Target, a Streptomyces DNA-binding response regulator (possibly a single domain of it): MTYRTTDNQRTGPQEDFSSIPAAPPTPGDLHAIPSLTPREREVLTLLGYAADNREISRRLGIAERTVKAHLTNLMTKIKVSSRTEAALYAYAHHGSLTDRP

Starting antibody Fv: VH: EVQLVESGGGLVQPGGSLRLSCATSGYTYSDYMMHWMRQAPGKGLEWVAGIFYDGSYKSYADSVKGRFTISVDKSKNTLYLQMNSLRAEDTAVYYCARMPDDDDDDPVYGLDVWGQGTLVTVSS VL: DIQMTQSPSSLSASVGDRVTITCRASQDLLKFLNWYQQKPGKAPKLLIYYADNLESGVPSRFSGSGSGTDYTLTISSLQPEDFATYYCQQDIDTPFTFGAGTKVEIK

Co-folded model of the target and the binder:
């Protein structure tokens, strides 16, 4: 990409990943993990592996509709607004989710 | 019309084995779970085991783990419960039932189709 | 395991009475609660699913309500054919669990 030796009066050069800000903070409320039911923790953990609802259903032995209900409820508890945010939360906090039975 | 028919019940001594069958008819596709329930004489209902009809994931009540095995033979449209190391407390009418597992419809149906049951008696 | 406490264990009522049966769960079921009717010598029959949805072919005098841990089956005008035992059952988690049942007797 074009890097200019221009002074500081213009916006930076063409986008590359070195010009992207530091990673955004992980979404959601880390302090909410103790409020999750055991099943909610299991659903959330599997989201961190990018599992879809059918895979979660098969792994946990519960209906897909039940998976969706757990997901909706846990998202309220951890204060995220999308499945993508829940997955990021689960990935970032994997250790905390799997340290408890 | 969907029908479930249990068979294979009978009298068996403690420590014995028995295999229950649940023949399914009236449908060929299998976004559903199958379950075994039992009911001891004069008592309430107890869930025993569950499986997805594609044979994936099996689950069991603690009272039967290690002794009972649930399985499906899709080519015969038949659900099985292999019961080993039988005890007097396993005496019950055994029912098979289905539970839809299709996420495409919002309403989840409970155990919407049941067989008529097959009696298992475990007695000296 | 999710414990299901059903009450009363039995009741007697007259034809035409309003009957209420309750089911309490040890944790939030998120409305994943079903009601079954069982007549002597017969398999259970699904009446209500997902707390408040009437199964096809079930008379409209049956209704369900509730959320969280507390659920109710109501028969608005008891009929002689409603003599049966009624069970609640959760299907949010395995092992699935049933209430102990409520035997309804017609006076």
């Amino acid at each position: 990409m074009t890097y200019r030796t221009t002074d500081n009066q213009r916006t930076g050069p063409q986008e590359d990943f070195s010009s992207i800000p530091a990673a955004p903070p992980t979404p959601g409320d880390l302090h909410a993990i103790p409020s999750l039911t055991p099943r909610e923790r299991e659903v959330l953990t599997l989201l961190g592996y990018a599992a879809d609802n059918r895979e979660i259903s098969r792994r946990l032995g519960i209906a897909e509709r039940t998976v969706k209900a757990h997901l909706t409820n846990l998202m309220t508890k951890i204060k995220v607004s999308s499945r993508t945010e829940a997955a990021l939360y689960a990935y970032a906090h994997h250790g905390s989710l799997t340290d408890r039975p | 019309e969907v029908q479930l028919v249990e068979s294979g019940g009978g009298l068996v001594q403690p420590g014995g084995s028995l295999r229950l069958s649940c023949a399914t008819s009236g449908y060929t596709y299998s976004d559903y779970m199958m379950h075994w329930m039992r009911q001891a004489p004069g008592k309430g209902l107890e869930w025993v085991a569950g499986i997805f009809y594609d044979g994936s994931y099996k689950s069991y009540a603690d009272s039967v783990k290690g002794r009972f095995t649930i399985s499906v033979d899709k080519s015969k449209n038949t659900l099985y419960l292999q019961m080993n190391s039988l005890r007097a407390e396993d005496t019950a009418v055994y029912y098979c039932a289905r539970m839809p597992d299709d996420d495409d419809d919002d309403p989840v149906y409970g155990l919407d189709v049941w067989g008529q049951g097959t009696l298992v008696t475990v007695s000296s | 395991d999710i414990q299901m406490t059903q009450s009363p264990s039995s009741l007697s009522a007259s034809v035409g009475d309003r009957v209420t049966i309750t089911c309490r769960a040890s944790q939030d079921l998120l409305k994943f609660l079903n009601w079954y009717q069982q007549k002597p010598g017969k398999a259970p029959k699904l009446l209500i699913y997902y707390a408040d949805n009437l199964e096809s072919g079930v008379p409209s005098r049956f209704s369900g309500s509730g959320s969280g841990t507390d659920y109710t089956l109501t028969i608005s005008s008891l009929q002689p054919e409603d003599f049966a035992t009624y069970y609640c059952q959760q299907d949010i988690d395995t092992p699935f669990t049933f209430g102990a049942g409520t035997k309804v007797e017609i006076k």

The site is largely helical and rich in basic residues. Helices supply R39, R54, S57, R58, L60, E64, R65, T66, K68, A69, H70 and N73, and loops supply T37, G61, I62 and A63. Target residues carry no prefix, while antibody residues are marked H: or L: and numbered sequentially along each chain. Every structure and outcome here reflects a computed picture of the interface, and none is a laboratory measurement.

In the starting model, the heavy chain meets R54, R58, E64 and K68, mostly through aspartates. The light chain covers the stretch from R65 to N73 with hydrophobic side chains and pairs L:D93 with R39. Each trial is compared with the parent sequence, meaning the best design up to that point.

Trial 1, H:D103S/L:D91Y/L:I92V, is predicted to impair binding. In the parent sequence, H:D103 in CDR-H3 forms a salt bridge with K68 while lying near the like-charged E64. In CDR-L3, L:D91 only grazes T66, and L:I92 rests against T66 and H70. The variant has no reliable modelled pose, so its contacts are unknown. Lost charge, a bulky tyrosine or the smaller valine could each be responsible, and none is carried forward.

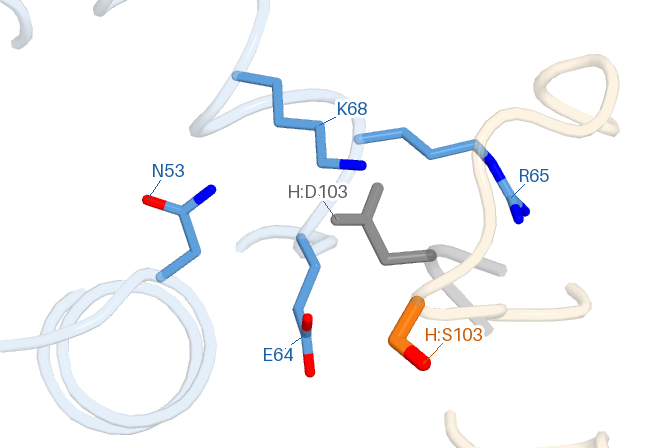
H:D103S near target N53, E64, R65 and K68, with the old side chain in gray, the new one in orange and target residues in blue. Only one of the repeated predictions is pictured each time, with dashes for its possible hydrogen bonds; the text follows the consensus of the predictions, so the two can differ.

Trial 2 makes H:D54Y/L:I92T, and the pair is predicted to diminish binding. Tyrosine cannot reproduce the salt bridge from H:D54 in CDR-H2 to R58, and threonine offers T66 and H70 less nonpolar surface than isoleucine. Either could matter, but the model again fails to place the antibody with confidence. The parent sequence stays.

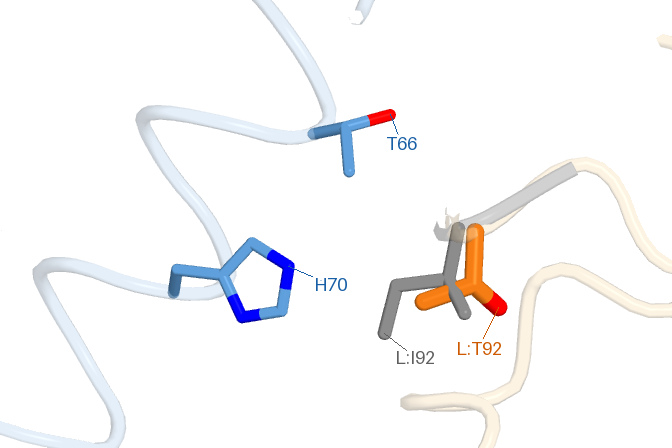
L:I92T with target T66 and H70.

In trial 3, H:D103E alone leaves predicted binding about the same. The longer acid loses the salt bridge to K68 and the packing against E64 and K68, yet remains near the negative charge of E64. Elsewhere, L:T94 gains a hydrogen bond to R39. Either that compensates or the K68 bridge contributes little. The aspartate is retained.

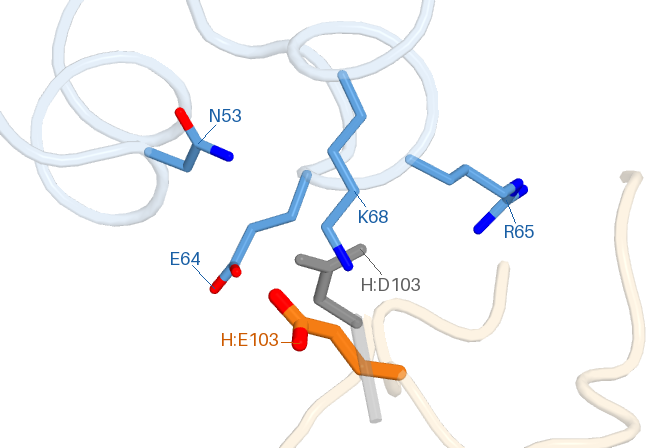
H:D103E with target N53, E64, R65 and K68.

Trial 4 introduces H:M33I, which is predicted to improve binding. The CDR-H1 methionine only brushes G61 and A63, whereas isoleucine settles against A63. A compact, branched hydrophobic side chain plausibly fits this small-residue loop better than a long, flexible one. H:I33 joins the parent sequence.

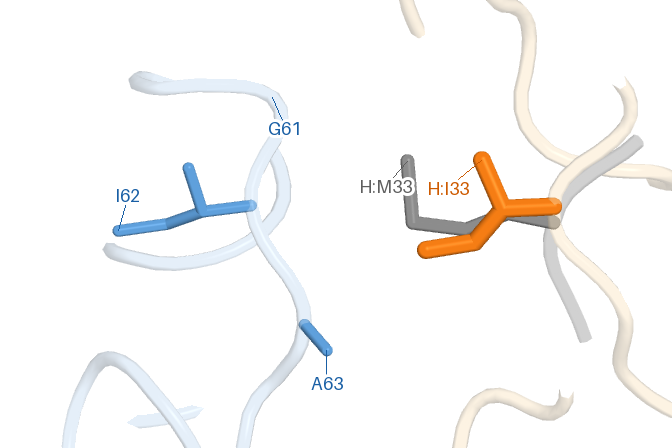
H:M33I beside target G61, I62 and A63.

For trial 5, H:Y57S/L:T94L, the prediction is a boost in binding. H:Y57 in CDR-H2 lies across R58, R59, L60 and G61, while serine keeps only the contact with R58 and adds a hydrogen bond to its backbone. In CDR-L3, L:T94 skims R39, L60, G61 and I62, and leucine makes firmer contact with G61. Glycine leaves the backbone exposed, which may suit a nonpolar neighbour. Both mutations are kept, though their contributions cannot be separated.

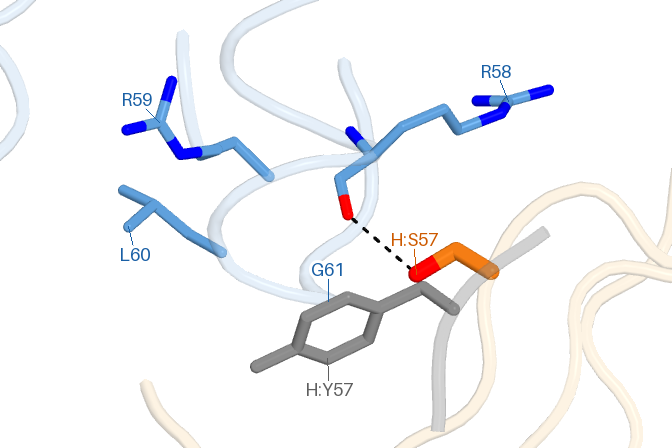
H:Y57S with target R58, R59, L60 and G61.

Trial 6 combines H:K58S/H:D102R/H:P107E and is predicted to improve binding. H:58 in CDR-H2 has no persistent target contact as either residue. In CDR-H3, H:D102 lightly touches R65 but the arginine finds no stable partner, and H:E107 just reaches R65 where proline made no lasting contact. These contacts do not explain the gain, which might come from loop shape or charge distribution. All three enter the parent sequence.

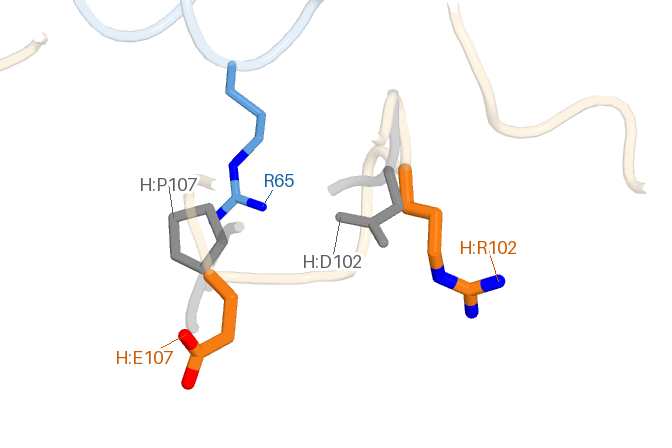
H:P107E and H:D102R near target R65.

Trial 7, H:F52V/H:S56Q/H:S59T in CDR-H2, is predicted to diminish binding sharply. Valine still meets R58 and G61, but with less surface than the phenylalanine ring. Glutamine leans on R58 without the hydrogen bond that serine makes, and H:59 stays marginal, near G61. H:Y53 gains contact with R54, while the salt bridges from H:D54 to R54 and from H:D101 to R58 disappear. A disturbed fit around the two arginines is a likely explanation, and the mutations are dropped.

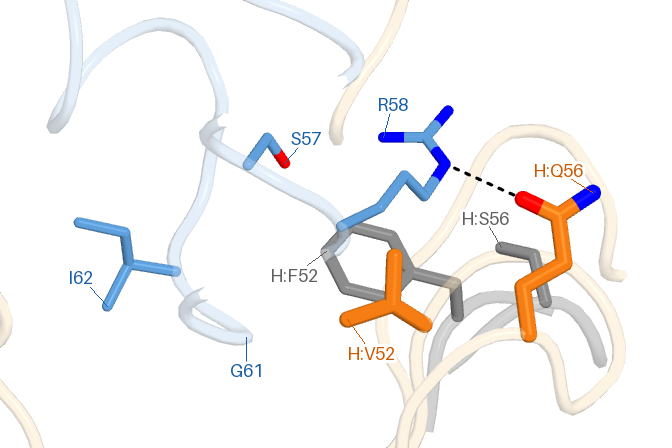
H:F52V and H:S56Q with target S57, R58, G61 and I62.

With H:M99G/L:N53T, trial 8 is predicted to boost binding. Neither position, in CDR-H3 and CDR-L2 respectively, holds a target contact before or after, but the surrounding interface rearranges. H:D101 switches its salt bridge from R58 to R54, which H:D54 releases. H:F52 gains contact with R54, and H:P100 takes over from H:I33 against A63. Glycine may let CDR-H3 adopt a more favorable shape, although the light-chain mutation could also contribute. Both are carried forward.

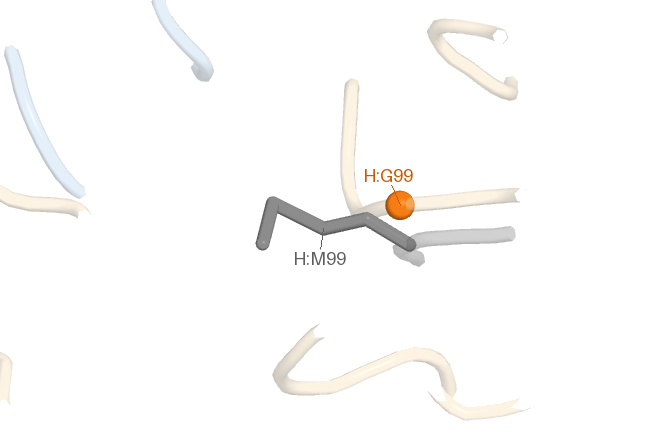
H:M99G, with no target residue close enough to be drawn.

Trial 9 restores two starting residues with H:S57Y/H:R102D, and is predicted to impair binding severely. In the current parent sequence, H:R102 lies against R54 and E64, forming a salt bridge with E64 despite the nearby positive charge of R54. Aspartate gives this up for a backbone hydrogen bond to R65. Tyrosine at H:57 contacts R58 and R59 but lacks serine's bond to the R58 backbone. H:F52 also leaves R54, and H:P100 moves from A63 to R65. Both lost polar contacts may count, and the parent sequence stands.

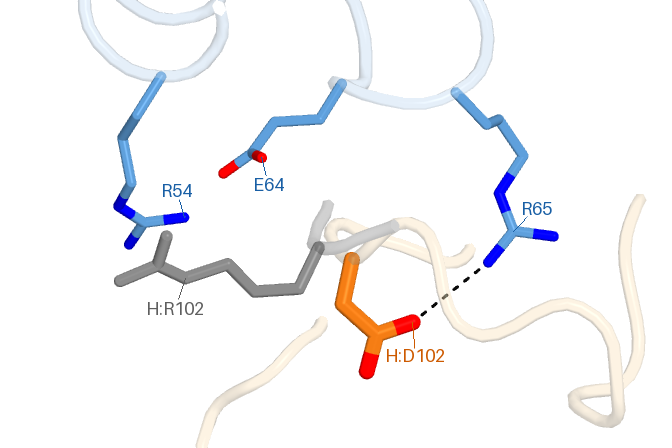
H:R102D with target R54, E64 and R65.

A large predicted loss of binding follows H:F52I/L:F32Y in trial 10. H:F52 covers R54, R58 and G61, and L:F32 in CDR-L1 covers R65, T66 and A69. Isoleucine removes a flat ring suited to lying along arginine side chains, while tyrosine adds a hydroxyl that may not fit. No dependable pose emerges to test either idea, and both phenylalanines stay.

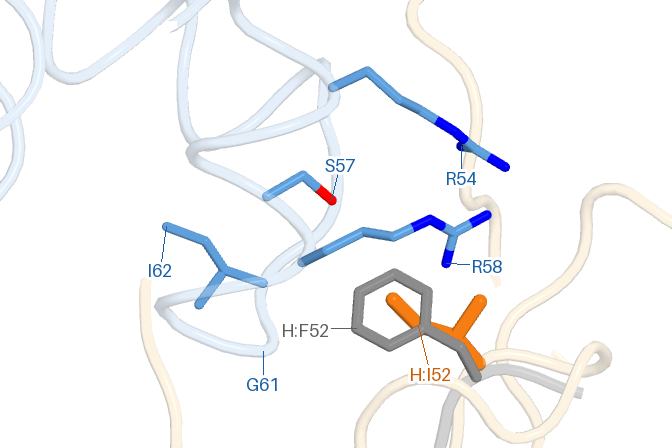
H:F52I with target R54, S57, R58, G61 and I62.

Trial 11, H:R102D/L:L94T, is predicted to diminish binding greatly. H:102 again trades its E64 salt bridge for a backbone bond to R65. Threonine at L:94 hydrogen-bonds to R39 but gives up leucine's contact with G61 and I62. H:D101 shifts from R54 back to R58 and comes close to the like-charged E64. The new hydrogen bonds apparently cannot offset the lost packing and poorer charge pairing, so neither mutation is adopted.

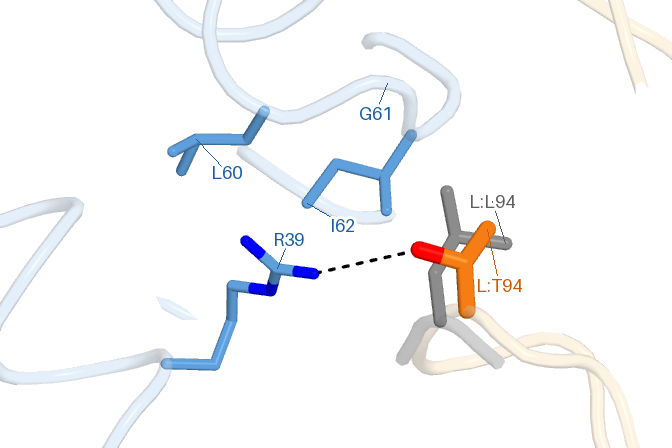
L:L94T with target R39, L60, G61 and I62.

In trial 12, L:L30I/L:F32I in CDR-L1 is predicted to impair binding markedly. L:I30 keeps leucine's contacts with A69 and N73. L:I32, however, only grazes A69, where the ring spans R65, T66 and A69. That makes the missing ring the likelier cause, though it is not tested alone. Across the interface, H:F52 and H:D101 also lose R54. The parent sequence is unchanged.

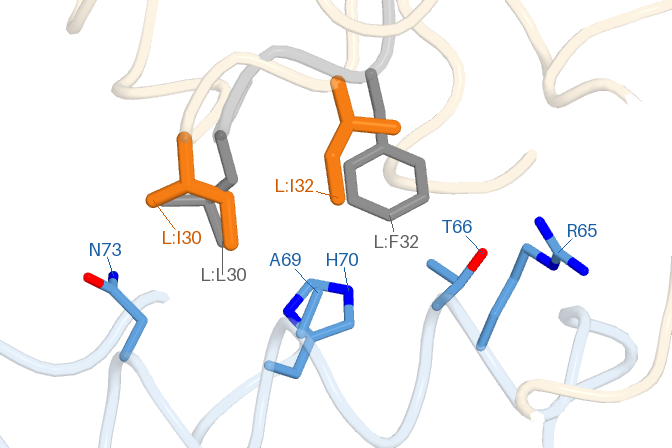
L:L30I and L:F32I with target R65, T66, A69, H70 and N73.

Predicted binding is greatly diminished by H:S56D/H:S57F/H:P100T in trial 13. Although an acid might seem a natural partner for R58, H:D56 makes no lasting contact where serine forms a hydrogen bond. H:F57 spreads over R58, R59, L60 and G61 but loses the bond to the R58 backbone. H:T100 exchanges proline's contact with A63 for a backbone bond to R65, and H:F52 and H:D101 let go of R54. The broader coverage seems a poor substitute for these specific contacts, and nothing is kept.

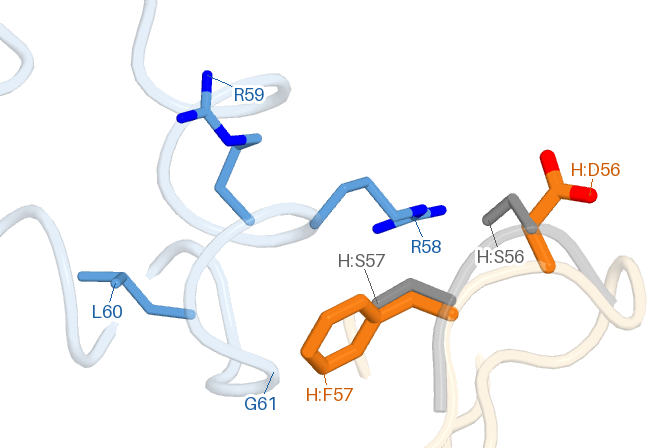
H:S57F and H:S56D with target R58, R59, L60 and G61.

Trial 14 tests H:D101E/L:D93F, which is predicted to impair binding heavily. H:D101 pairs with R54 and shares a backbone-to-backbone hydrogen bond with E64, an arrangement that a longer side chain could strain. L:D93 forms a salt bridge with R39 that phenylalanine cannot make. The variant's placement is too uncertain to show which matters more, and both aspartates remain.

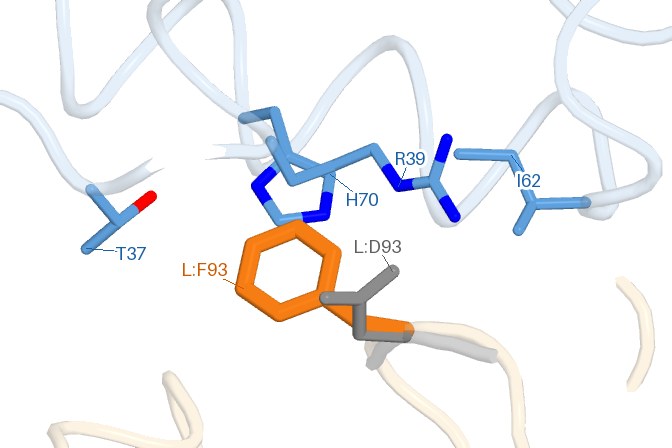
L:D93F with target T37, R39, I62 and H70, the variant laid onto the pose of the parent sequence.

Trial 15, H:R102D/H:D106N, is predicted to diminish binding. Aspartate at H:102 bonds to the target's R65 through the backbone and now sits near E64, putting like charges together in place of a salt bridge. H:N106 makes a faint contact with R65, where aspartate has no steady partner. H:D101 again moves from R54 to R58. Losing the arginine is the more plausible cause, and the parent sequence is retained.

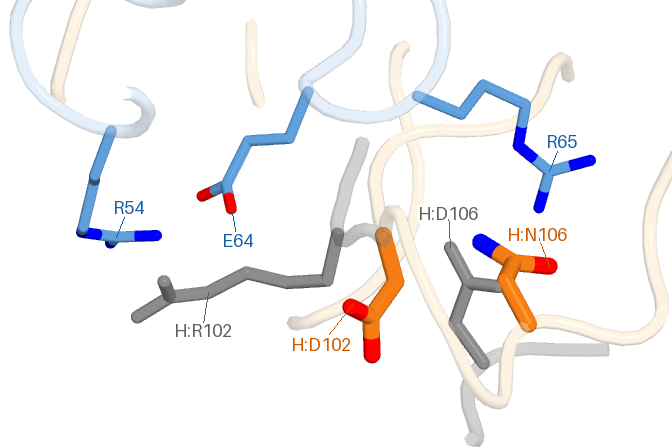
H:R102D and H:D106N with target R54, E64 and R65.

The best design overall is the one from trial 8, which carries H:M33I/H:Y57S/H:K58S/H:M99G/H:D102R/H:P107E/L:N53T/L:T94L. It is predicted to bind far better than the starting antibody, and its interface is modelled with confidence.

Final sequence: VH: EVQLVESGGGLVQPGGSLRLSCATSGYTYSDYIMHWMRQAPGKGLEWVAGIFYDGSSSSYADSVKGRFTISVDKSKNTLYLQMNSLRAEDTAVYYCARGPDRDDDDEVYGLDVWGQGTLVTVSS VL: DIQMTQSPSSLSASVGDRVTITCRASQDLLKFLNWYQQKPGKAPKLLIYYADTLESGVPSRFSGSGSGTDYTLTISSLQPEDFATYYCQQDIDLPFTFGAGTKVEIK

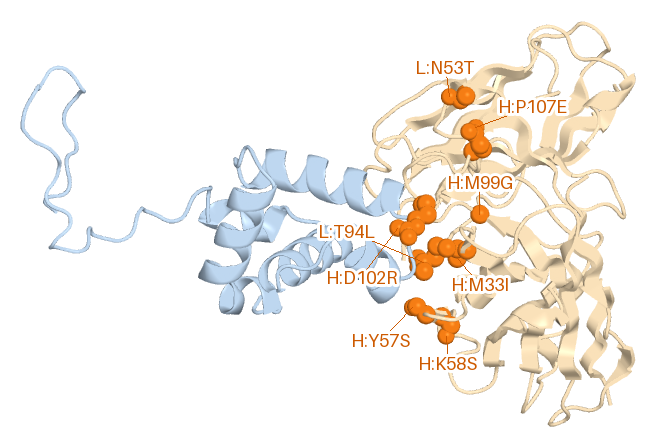
The whole final complex, with the target in pale blue, the antibody in pale orange and side chains that differ from the start as orange spheres.

Against this target, the predictions favor charges matched to individual partners: aspartate at H:101 for R54, aspartate at L:93 for R39, and arginine at H:102 for E64. H:D103 pairs with K68, although glutamate does about as well without that bridge. They also favor phenylalanine at H:52, over R54, R58 and G61, and at L:32, over R65, T66 and A69. Small hydroxyl side chains at H:56 and H:57 supply hydrogen bonds to R58.

The loop from G61 to A63 is best met by the nonpolar H:I33, H:P100 and L:L94, while L:L30 and L:I92 cover the helix from T66 to N73. Glycine at H:99 may help indirectly by shaping CDR-H3.

The predictions argue against an acid at H:102, aromatic rings at H:57, replacing either phenylalanine, and shrinking L:I92. Each of these is seen only alongside other mutations, so the individual preferences remain inferences. Even on this basic surface, an added acid or a wider contact area does not by itself improve predicted binding.